The starting design was a 70-residue minibinder that laid two helices against its target, a MoaD/ThiS family protein from Methanocella.

Target sequence: MAVCVDIVGYARSLFDRPRYSFEARRGFTLKGLMEELSKLARPDFRKRIYDAATGKMNEHIAVFINSREARSLRGLDTELKDGDVVTILPPMAGG

Starting design: MSKEEIEELKKIRSILRPIILASLKLLVAIETNPNYDPKVQRGLFRFTQGLQGLIHSAAAIVREINRKIN

In silico complex, binder last:
């Protein structure tokens, strides 16, 4: 029972692994996932991706839950299910 | 907006979503394969830049479609 997270592009420089797996407990949301990732990431994660202290995600980062962008769902409040694949896609260069 | 326009937008969205998913999977597969020869790796880097642009553009189109048909 797991949620898989794939980290691509320059976001790879913020982590030791390209992929992580987390237990999909009831009520586990994208916000909870980002909190867990913040514990594993290098310090620049806070500034570049997600600031756990403010609960704010960088507006230029695209997060996909399977084929659907999180901002088209419930954003950080979107509940994650067993088998979900979350992809963190950084902005294009220059942006 | 006409019923025909709405159905056309829904059709476009239905095509874009599998493209996004496939492109995400391909991007991950390319970036997680450790065995690329350096010459190939340069070309793959350029290709993955293109994939990222495709995904961002397709997602933006889906967002606009969602906004219009609501």
């Amino acid at each position: 029972m797991a949620v898989c997270v794939d980290i691509v592009g320059y976001a790879r420089s913020l982590f030791d692994r390209p992929r992580y797996s987390f237990e999909a407990r009831r009520g586990f949301t994208l916000k909870g996932l980002m909190e867990e990732l913040s514990k594993l990431a290098r310090p620049d994660f806070r500034k570049r991706i997600y600031d756990a202290a403010t609960g704010k995600m960088n507006e230029h980062i695209a997060v996909f839950i399977n084929s659907r962008e999180a901002r088209s769902l419930r954003g950080l409040d979107t509940e994650l299910k067993d088998g979900d694949v979350v992809t963190i896609l950084p902005p294009m260069a220059g942006g | 907006m006409s019923k025909e326009e709405i159905e056309e937008l829904k059709k476009i969205r239905s095509i874009l979503r599998p493209i996004i998913l496939a492109s995400l999977k391909l991007l991950v597969a390319i970036e997680t394969n450790p065995n690329y020869d350096p010459k190939v790796q340069r070309g793959l880097f350029r290709f993955t830049q293109g994939l990222q642009g495709l995904i961002h553009s397709a997602a933006a189109i889906v967002r606009e479609i969602n906004r219009k048909i609501n």

Helix 1 ran from the target's N66–R68 loop, across strand residues F64, T87 and V8, to its R12 and P18. Helix 2 also covered target F64, reaching L89–M92 on one side and E69 and R71 on the other. All structures and binding changes here were computed, not measured. Each round began from the best design so far, called the baseline.

Round 1 tried R17K+G53D. Binder R17 lay against the like-charged target R68, and G53 grazed target M92. Predicted binding deteriorated versus the baseline. K17 kept the charge clash without the packing, D53 stayed peripheral, and binder H56 lost target M92. Either loss may have mattered.

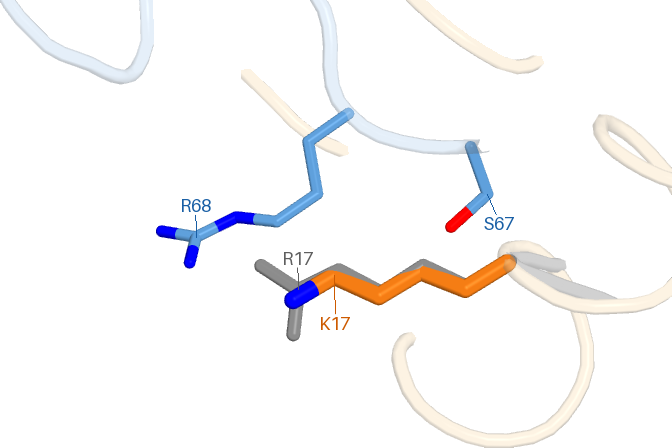
R17K beside target S67 and R68, with the old side chain gray, the new one orange and target residues blue. Here and below, any dashes link polar atoms that lie close in one sampled model; the text counts only contacts that most of the models share.

Round 2 tried L21S+E31M. L21 rested on target N66 and S67, while E31 touched target V8, hydrogen-bonded to the G9 backbone and bonded to R12 through its own backbone. Grafting the pair onto the baseline greatly loosened its predicted grip. S21 only brushed S67, and M31 touched G9 without the hydrogen bond, suggesting costs in both nonpolar cover and polar anchoring.

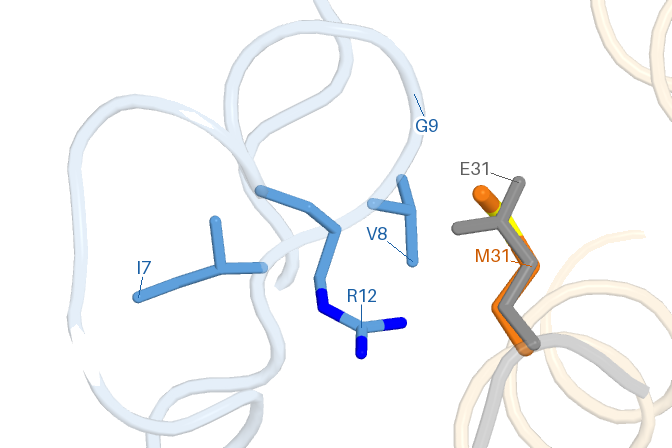
E31M with target I7, V8, G9 and R12.

Round 3 tried R17Q+L27S+E31R, at positions facing target R68, V8 and G9 respectively. With these substitutions, affinity was expected to decrease. Q17 hydrogen-bonded to target S67, but S27 nearly left V8 and R31 lost both of glutamate's hydrogen bonds. A positive side chain probably sat poorly beside target R12.

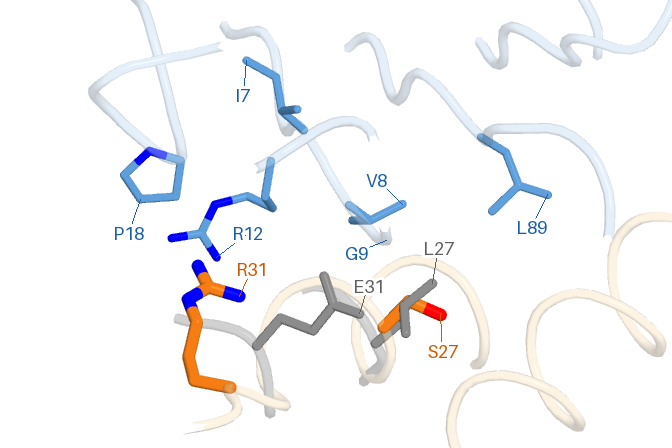
E31R and L27S near target V8, G9, R12 and P18.

Round 4 tried R63K+N66H. R63 formed a salt bridge with target E69 and leaned on R71, while the binder's N66 skimmed target S72. Modelled binding deteriorated sharply. K63 lost the bridge and most contact with R71, and H66 had no lasting partner. Positive charge alone apparently could not replace arginine's reach and broad, flat tip.

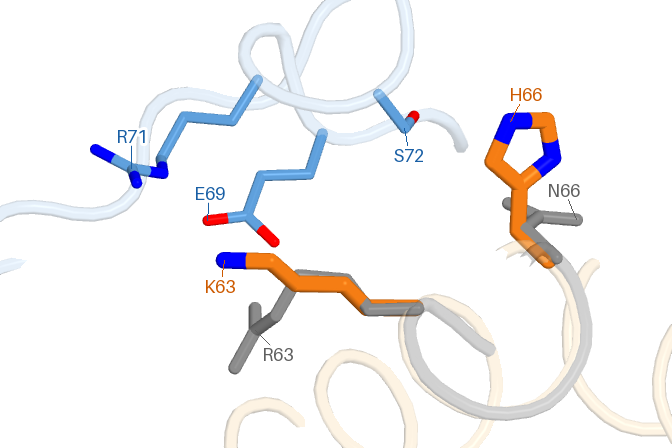
R63K and N66H with target E69, R71 and S72.

Round 5 tried H56Q+R63I. H56 touched target L89 and M92 and hydrogen-bonded to the P90 backbone, while R63 paired with target E69. Adding both loosened the baseline's computed grip. Q56 retained only L89, and nonpolar I63 could form no salt bridge. Binder Q52 took over the P90 bond, seemingly too little to compensate.

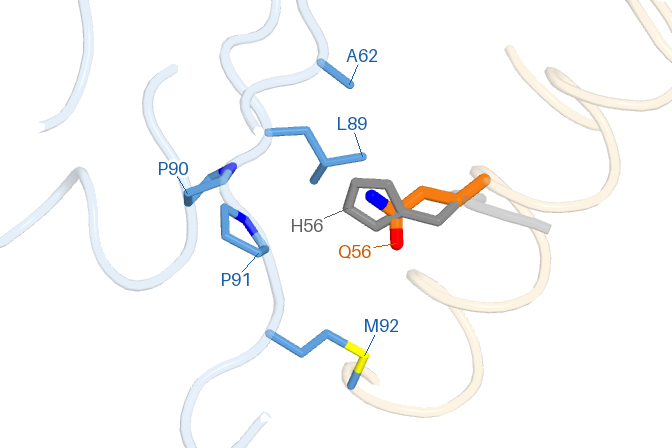
H56Q with target A62 and L89–M92.

Round 6 tried I20L+Q52P. I20 sat on target F64, and Q52 on target L89 and M92. With this pair, affinity was predicted to fall steeply. Both new residues made only glancing contacts. Leucine's different branching may have fitted F64 less well, and proline may have distorted helix 2.

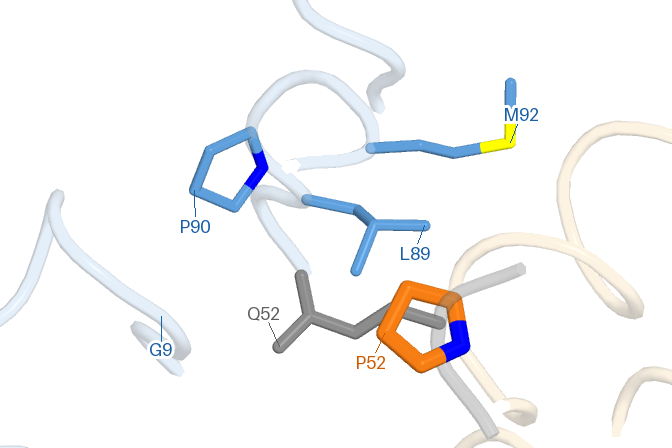
Q52P with target G9, L89, P90 and M92.

Round 7 tried V28F+T32S. V28 touched target D6, and T32 touched target P18. Predicted binding improved, and this design became the baseline. F28 spread over target D6, V8, P18 and R19, S32 eased away from P18, and binder E31 gained a salt bridge with target R12. The ring probably covered surface beyond valine's reach, although neither substitution was tested alone.

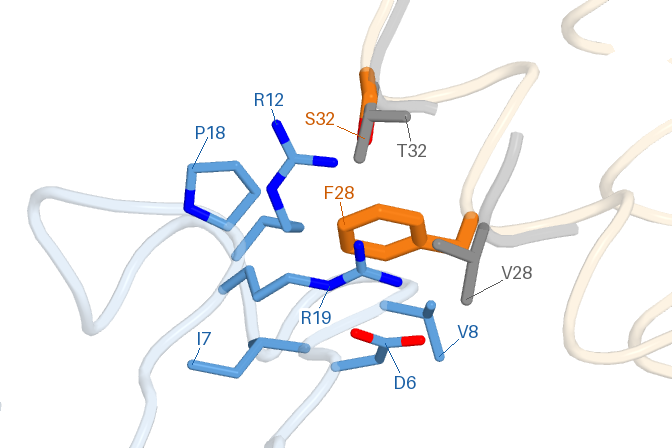
V28F and T32S with target D6, V8, R12, P18 and R19.

Round 8 tried R17D+H56R, changing the neighbors of target R68 and of target L89, P90 and M92. Grafting them onto the baseline loosened its modelled grip. D17 formed a salt bridge with R68, but binder R13 now lay near that same positive charge. R56 bonded to the L89 and P90 backbones while losing M92, and binder L21 left target S67. Lost packing may have outweighed the polar gains.

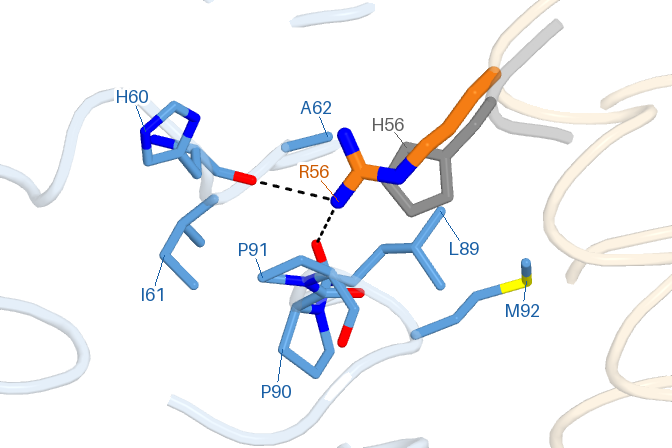
H56R with target H60–A62 and L89–M92.

Round 9 tried L24T+H56M. L24 covered target F64 and T87, and H56 bonded to target P90. With these changes, affinity was expected to drop. T24 kept its neighbors but offered less nonpolar surface. M56 touched target A62 and L89, gave up M92 and ceded the P90 bond to binder Q52. Either change could explain the result.

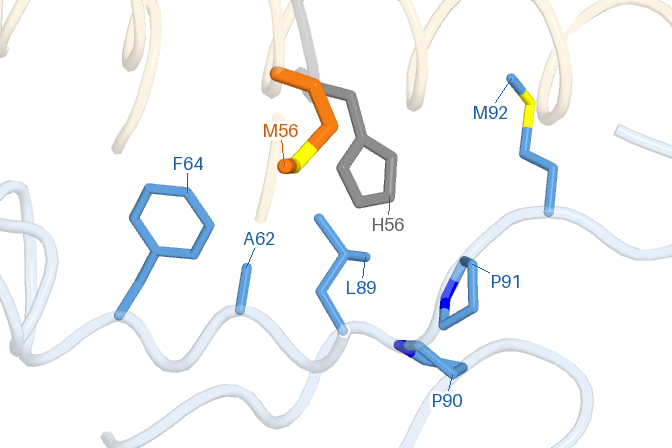
H56M with target A62, F64 and L89–M92.

Round 10 tried R17H+F28I. R17 adjoined target R68, and F28 spanned target D6, V8, P18 and R19. Computed binding deteriorated versus the baseline. H17 replaced the charge clash with a hydrogen bond, but I28 reached only D6, making the missing ring the likelier cause.

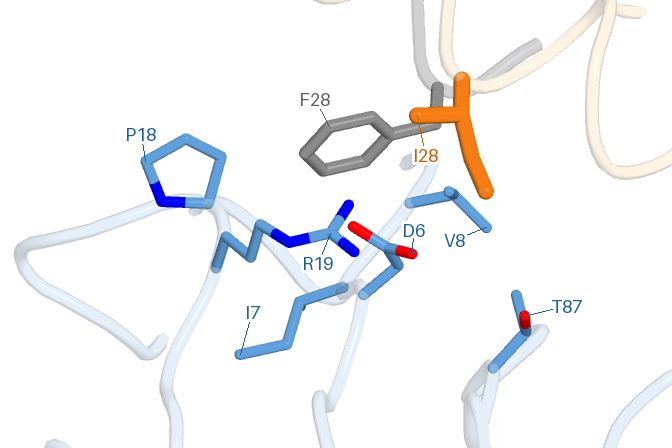
F28I with target D6, V8, P18 and R19.

Round 11 tried R17L+Q52R+A59I. R17 met target R68, Q52 met target L89 and M92, and A59 met target F64. Adding all three greatly loosened the predicted grip. L17 lay against target S67 and R68, R52 exchanged L89 for a bond to the target's P91 backbone, and I59 stayed on F64. Binder E31 lost its V8 contact and R12 salt bridge, so extra bulk at 59 may have shifted the binder.

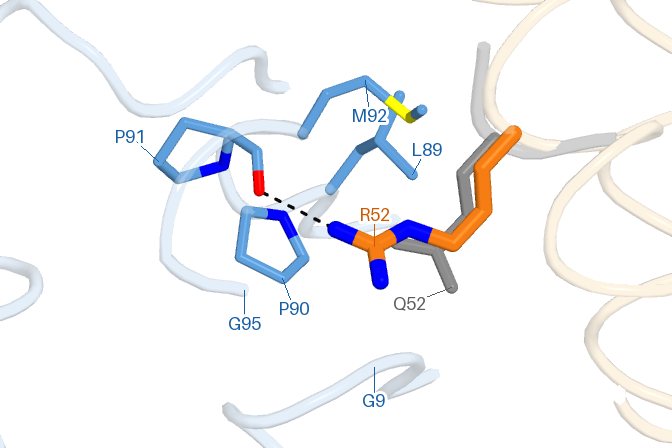
Q52R with target G9, L89–M92 and G95.

Round 12 tried I20W+F28H, replacing the residues over target F64 and the target's D6/V8/P18/R19 patch. With both in place, affinity was expected to decrease markedly. W20 kept F64 and bonded to the target's S67 backbone, while H28 bonded to D6 and the P18 backbone. However, binder E31 lost V8 and binder Q52 lost target L89. Tryptophan's bulk or the cost of burying polar histidine may have outweighed the new bonds.

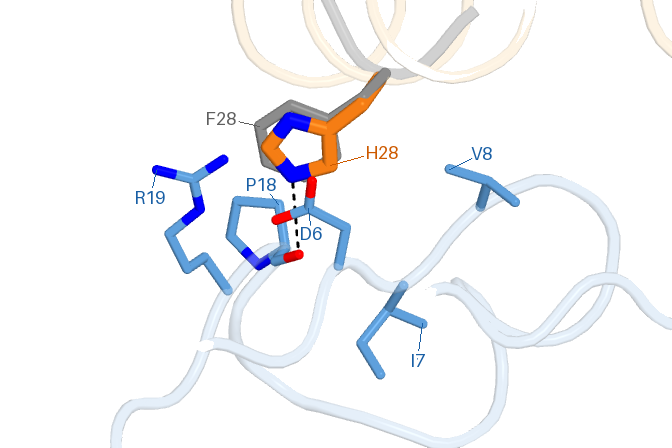
F28H with target D6, V8, P18 and R19.

Round 13 tried L24M+F28L+I55L. L24 and I55 shared target F64, and F28 extended to target P18 and R19. Predicted binding declined. M24 and L55 kept their partners, but L28 held only target D6 and V8, and binder L21 came off target N66 and S67. Even among nonpolar residues, shape appeared to matter.

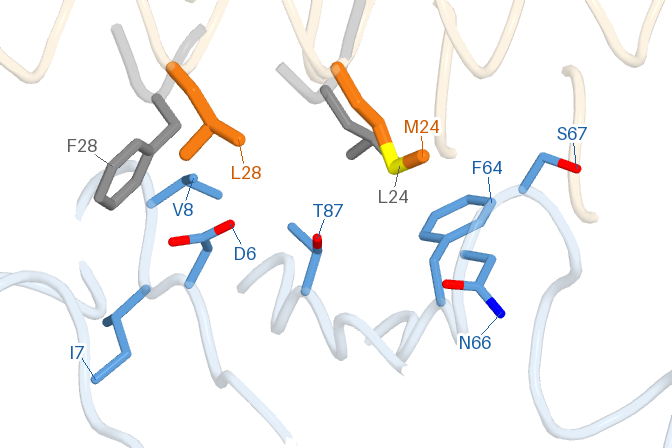
F28L and L24M with target D6, V8, F64 and T87.

Round 14 tried F28I+E31L. F28 covered the patch around target V8, and E31 bonded to target G9 and R12. Grafting these onto the baseline severely loosened its computed grip. I28 touched only target D6, and L31 only V8. The decline exceeded that of round 10, which also included F28I, suggesting an added cost from losing glutamate's polar bonds.

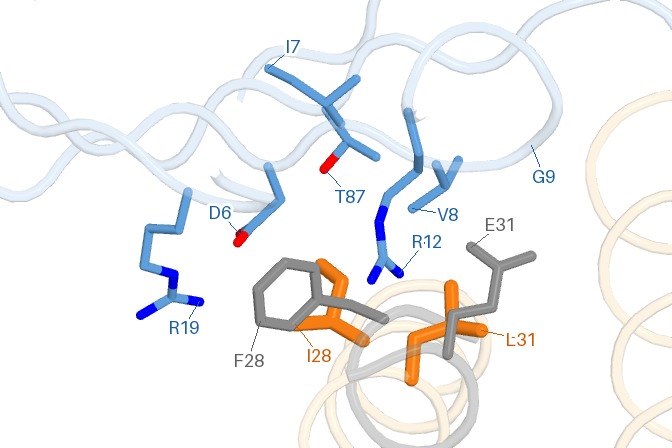
F28I and E31L with target D6, V8, G9 and R12.

Round 15 tried R17E+A59D. R17 faced target R68, and A59 nestled against target F64. With this pair, affinity was predicted to drop sharply. E17 gained a salt bridge with R68, but D59 left F64 and binder R63 lost its bridge to target E69. A carboxylate was probably ill suited to the aromatic surface that alanine had covered.

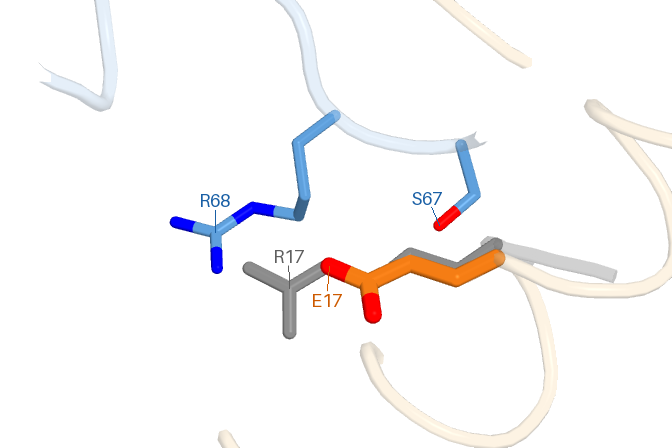
R17E with target S67 and R68.

Round 16 tried E31G+Q52F+R63Q. E31 and R63 formed salt bridges with target R12 and E69, and Q52 touched target L89 and M92. Modelled binding deteriorated. Both bridges and the bond to target G9 disappeared, while F52 lay along target L89, P90, M92 and A93. That wider contact may have softened the losses, but its effect was not isolated.

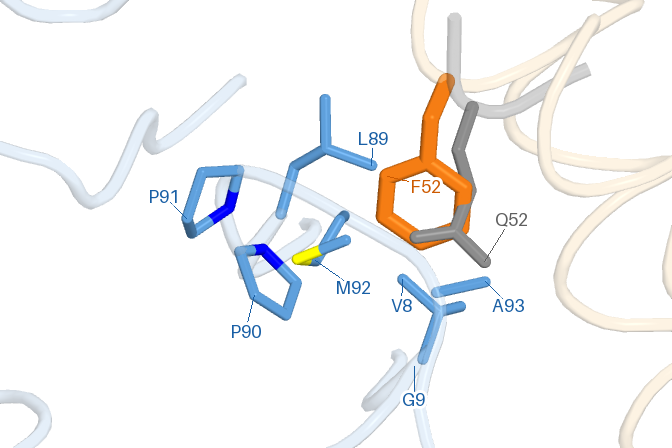
Q52F with target V8, G9 and L89–A93.

Round 17 tried F28L+E31S, changing the ring that reached target P18 and R19 and the glutamate bonded to target G9 and R12. Adding both greatly loosened the baseline's predicted grip. L28 reached only target D6 and V8, and S31 merely grazed R12. Both side chains were probably too short to preserve the original contacts.

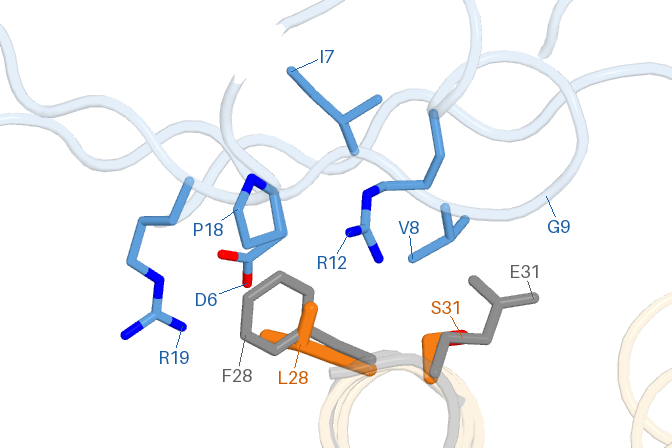
F28L and E31S with target D6–G9, R12, P18 and R19.

Round 18 tried F28D+G53L+A59P. F28 lay over target D6 and its neighbors, G53 skimmed target M92, and A59 touched target F64. With these substitutions, affinity was expected to fall steeply. The binder could not be placed reliably, so no contacts explain the result. An acid beside D6 and a proline within helix 2 were plausible liabilities.

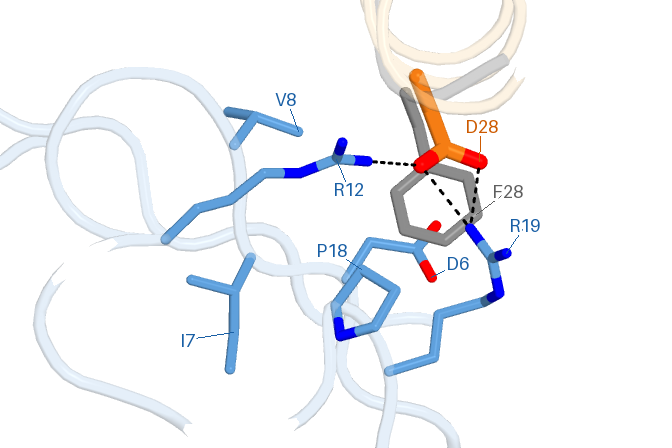
F28D with target D6, V8, R12, P18 and R19.

Round 19 tried K3E+A29S+Q41D. K3 and A29 in helix 1 and Q41 in the binder's loop had no persistent contact with the target. Predicted binding improved, and the substitutions were kept. The new residues also stayed clear of the target. Binder S32 settled onto target P18, while E31 lost its contact with target V8 and its salt bridge with R12. These shifts do not explain the gain, though the more negative overall charge might have contributed.

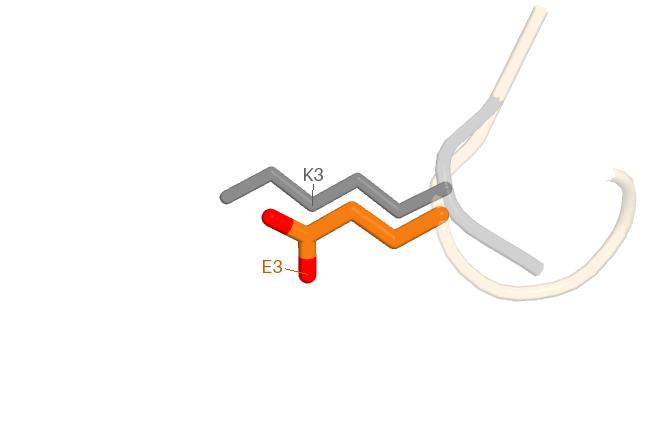
K3E, with no target residue near enough to draw.

The best design overall came from round 19 and carried K3E+V28F+A29S+T32S+Q41D. It was predicted to bind far better than the starting design, with a confidently modelled interface.

Final design: MSEEEIEELKKIRSILRPIILASLKLLFSIESNPNYDPKVDRGLFRFTQGLQGLIHSAAAIVREINRKIN

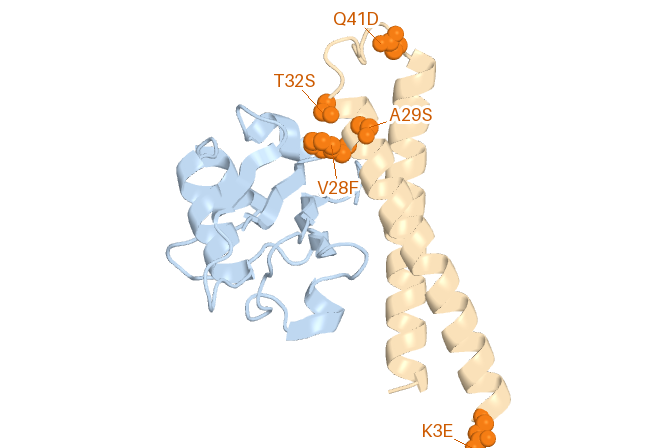
The final complex, with the target pale blue, the binder pale orange and side chains that differ from the start as orange spheres.

The predictions favored a nonpolar center of binder I20, L24, I55 and a small A59 around target F64, flanked by L21 on target N66 and S67 and by L27 on target V8. At binder position 28 they favored phenylalanine, whose ring spanned target D6, V8, P18 and R19. Because substitutions always came in groups, each preference remains an inference.

Around that center, the favored polar residues were binder E31 for the target's G9 backbone and R12, H56 for its P90 backbone and M92, and R63 for its E69, with Q52 lying along target L89 and M92. E31's hydrogen bonds persisted in the best design, whereas its salt bridge proved dispensable. Relieving the charge clash between binder R17 and target R68 never rescued a design. The predictions argued against smaller or polar residues at 28, bulk or charge at 59, proline in helix 2, small polar replacements for the interface leucines, and giving up close packing to gain a hydrogen bond or salt bridge.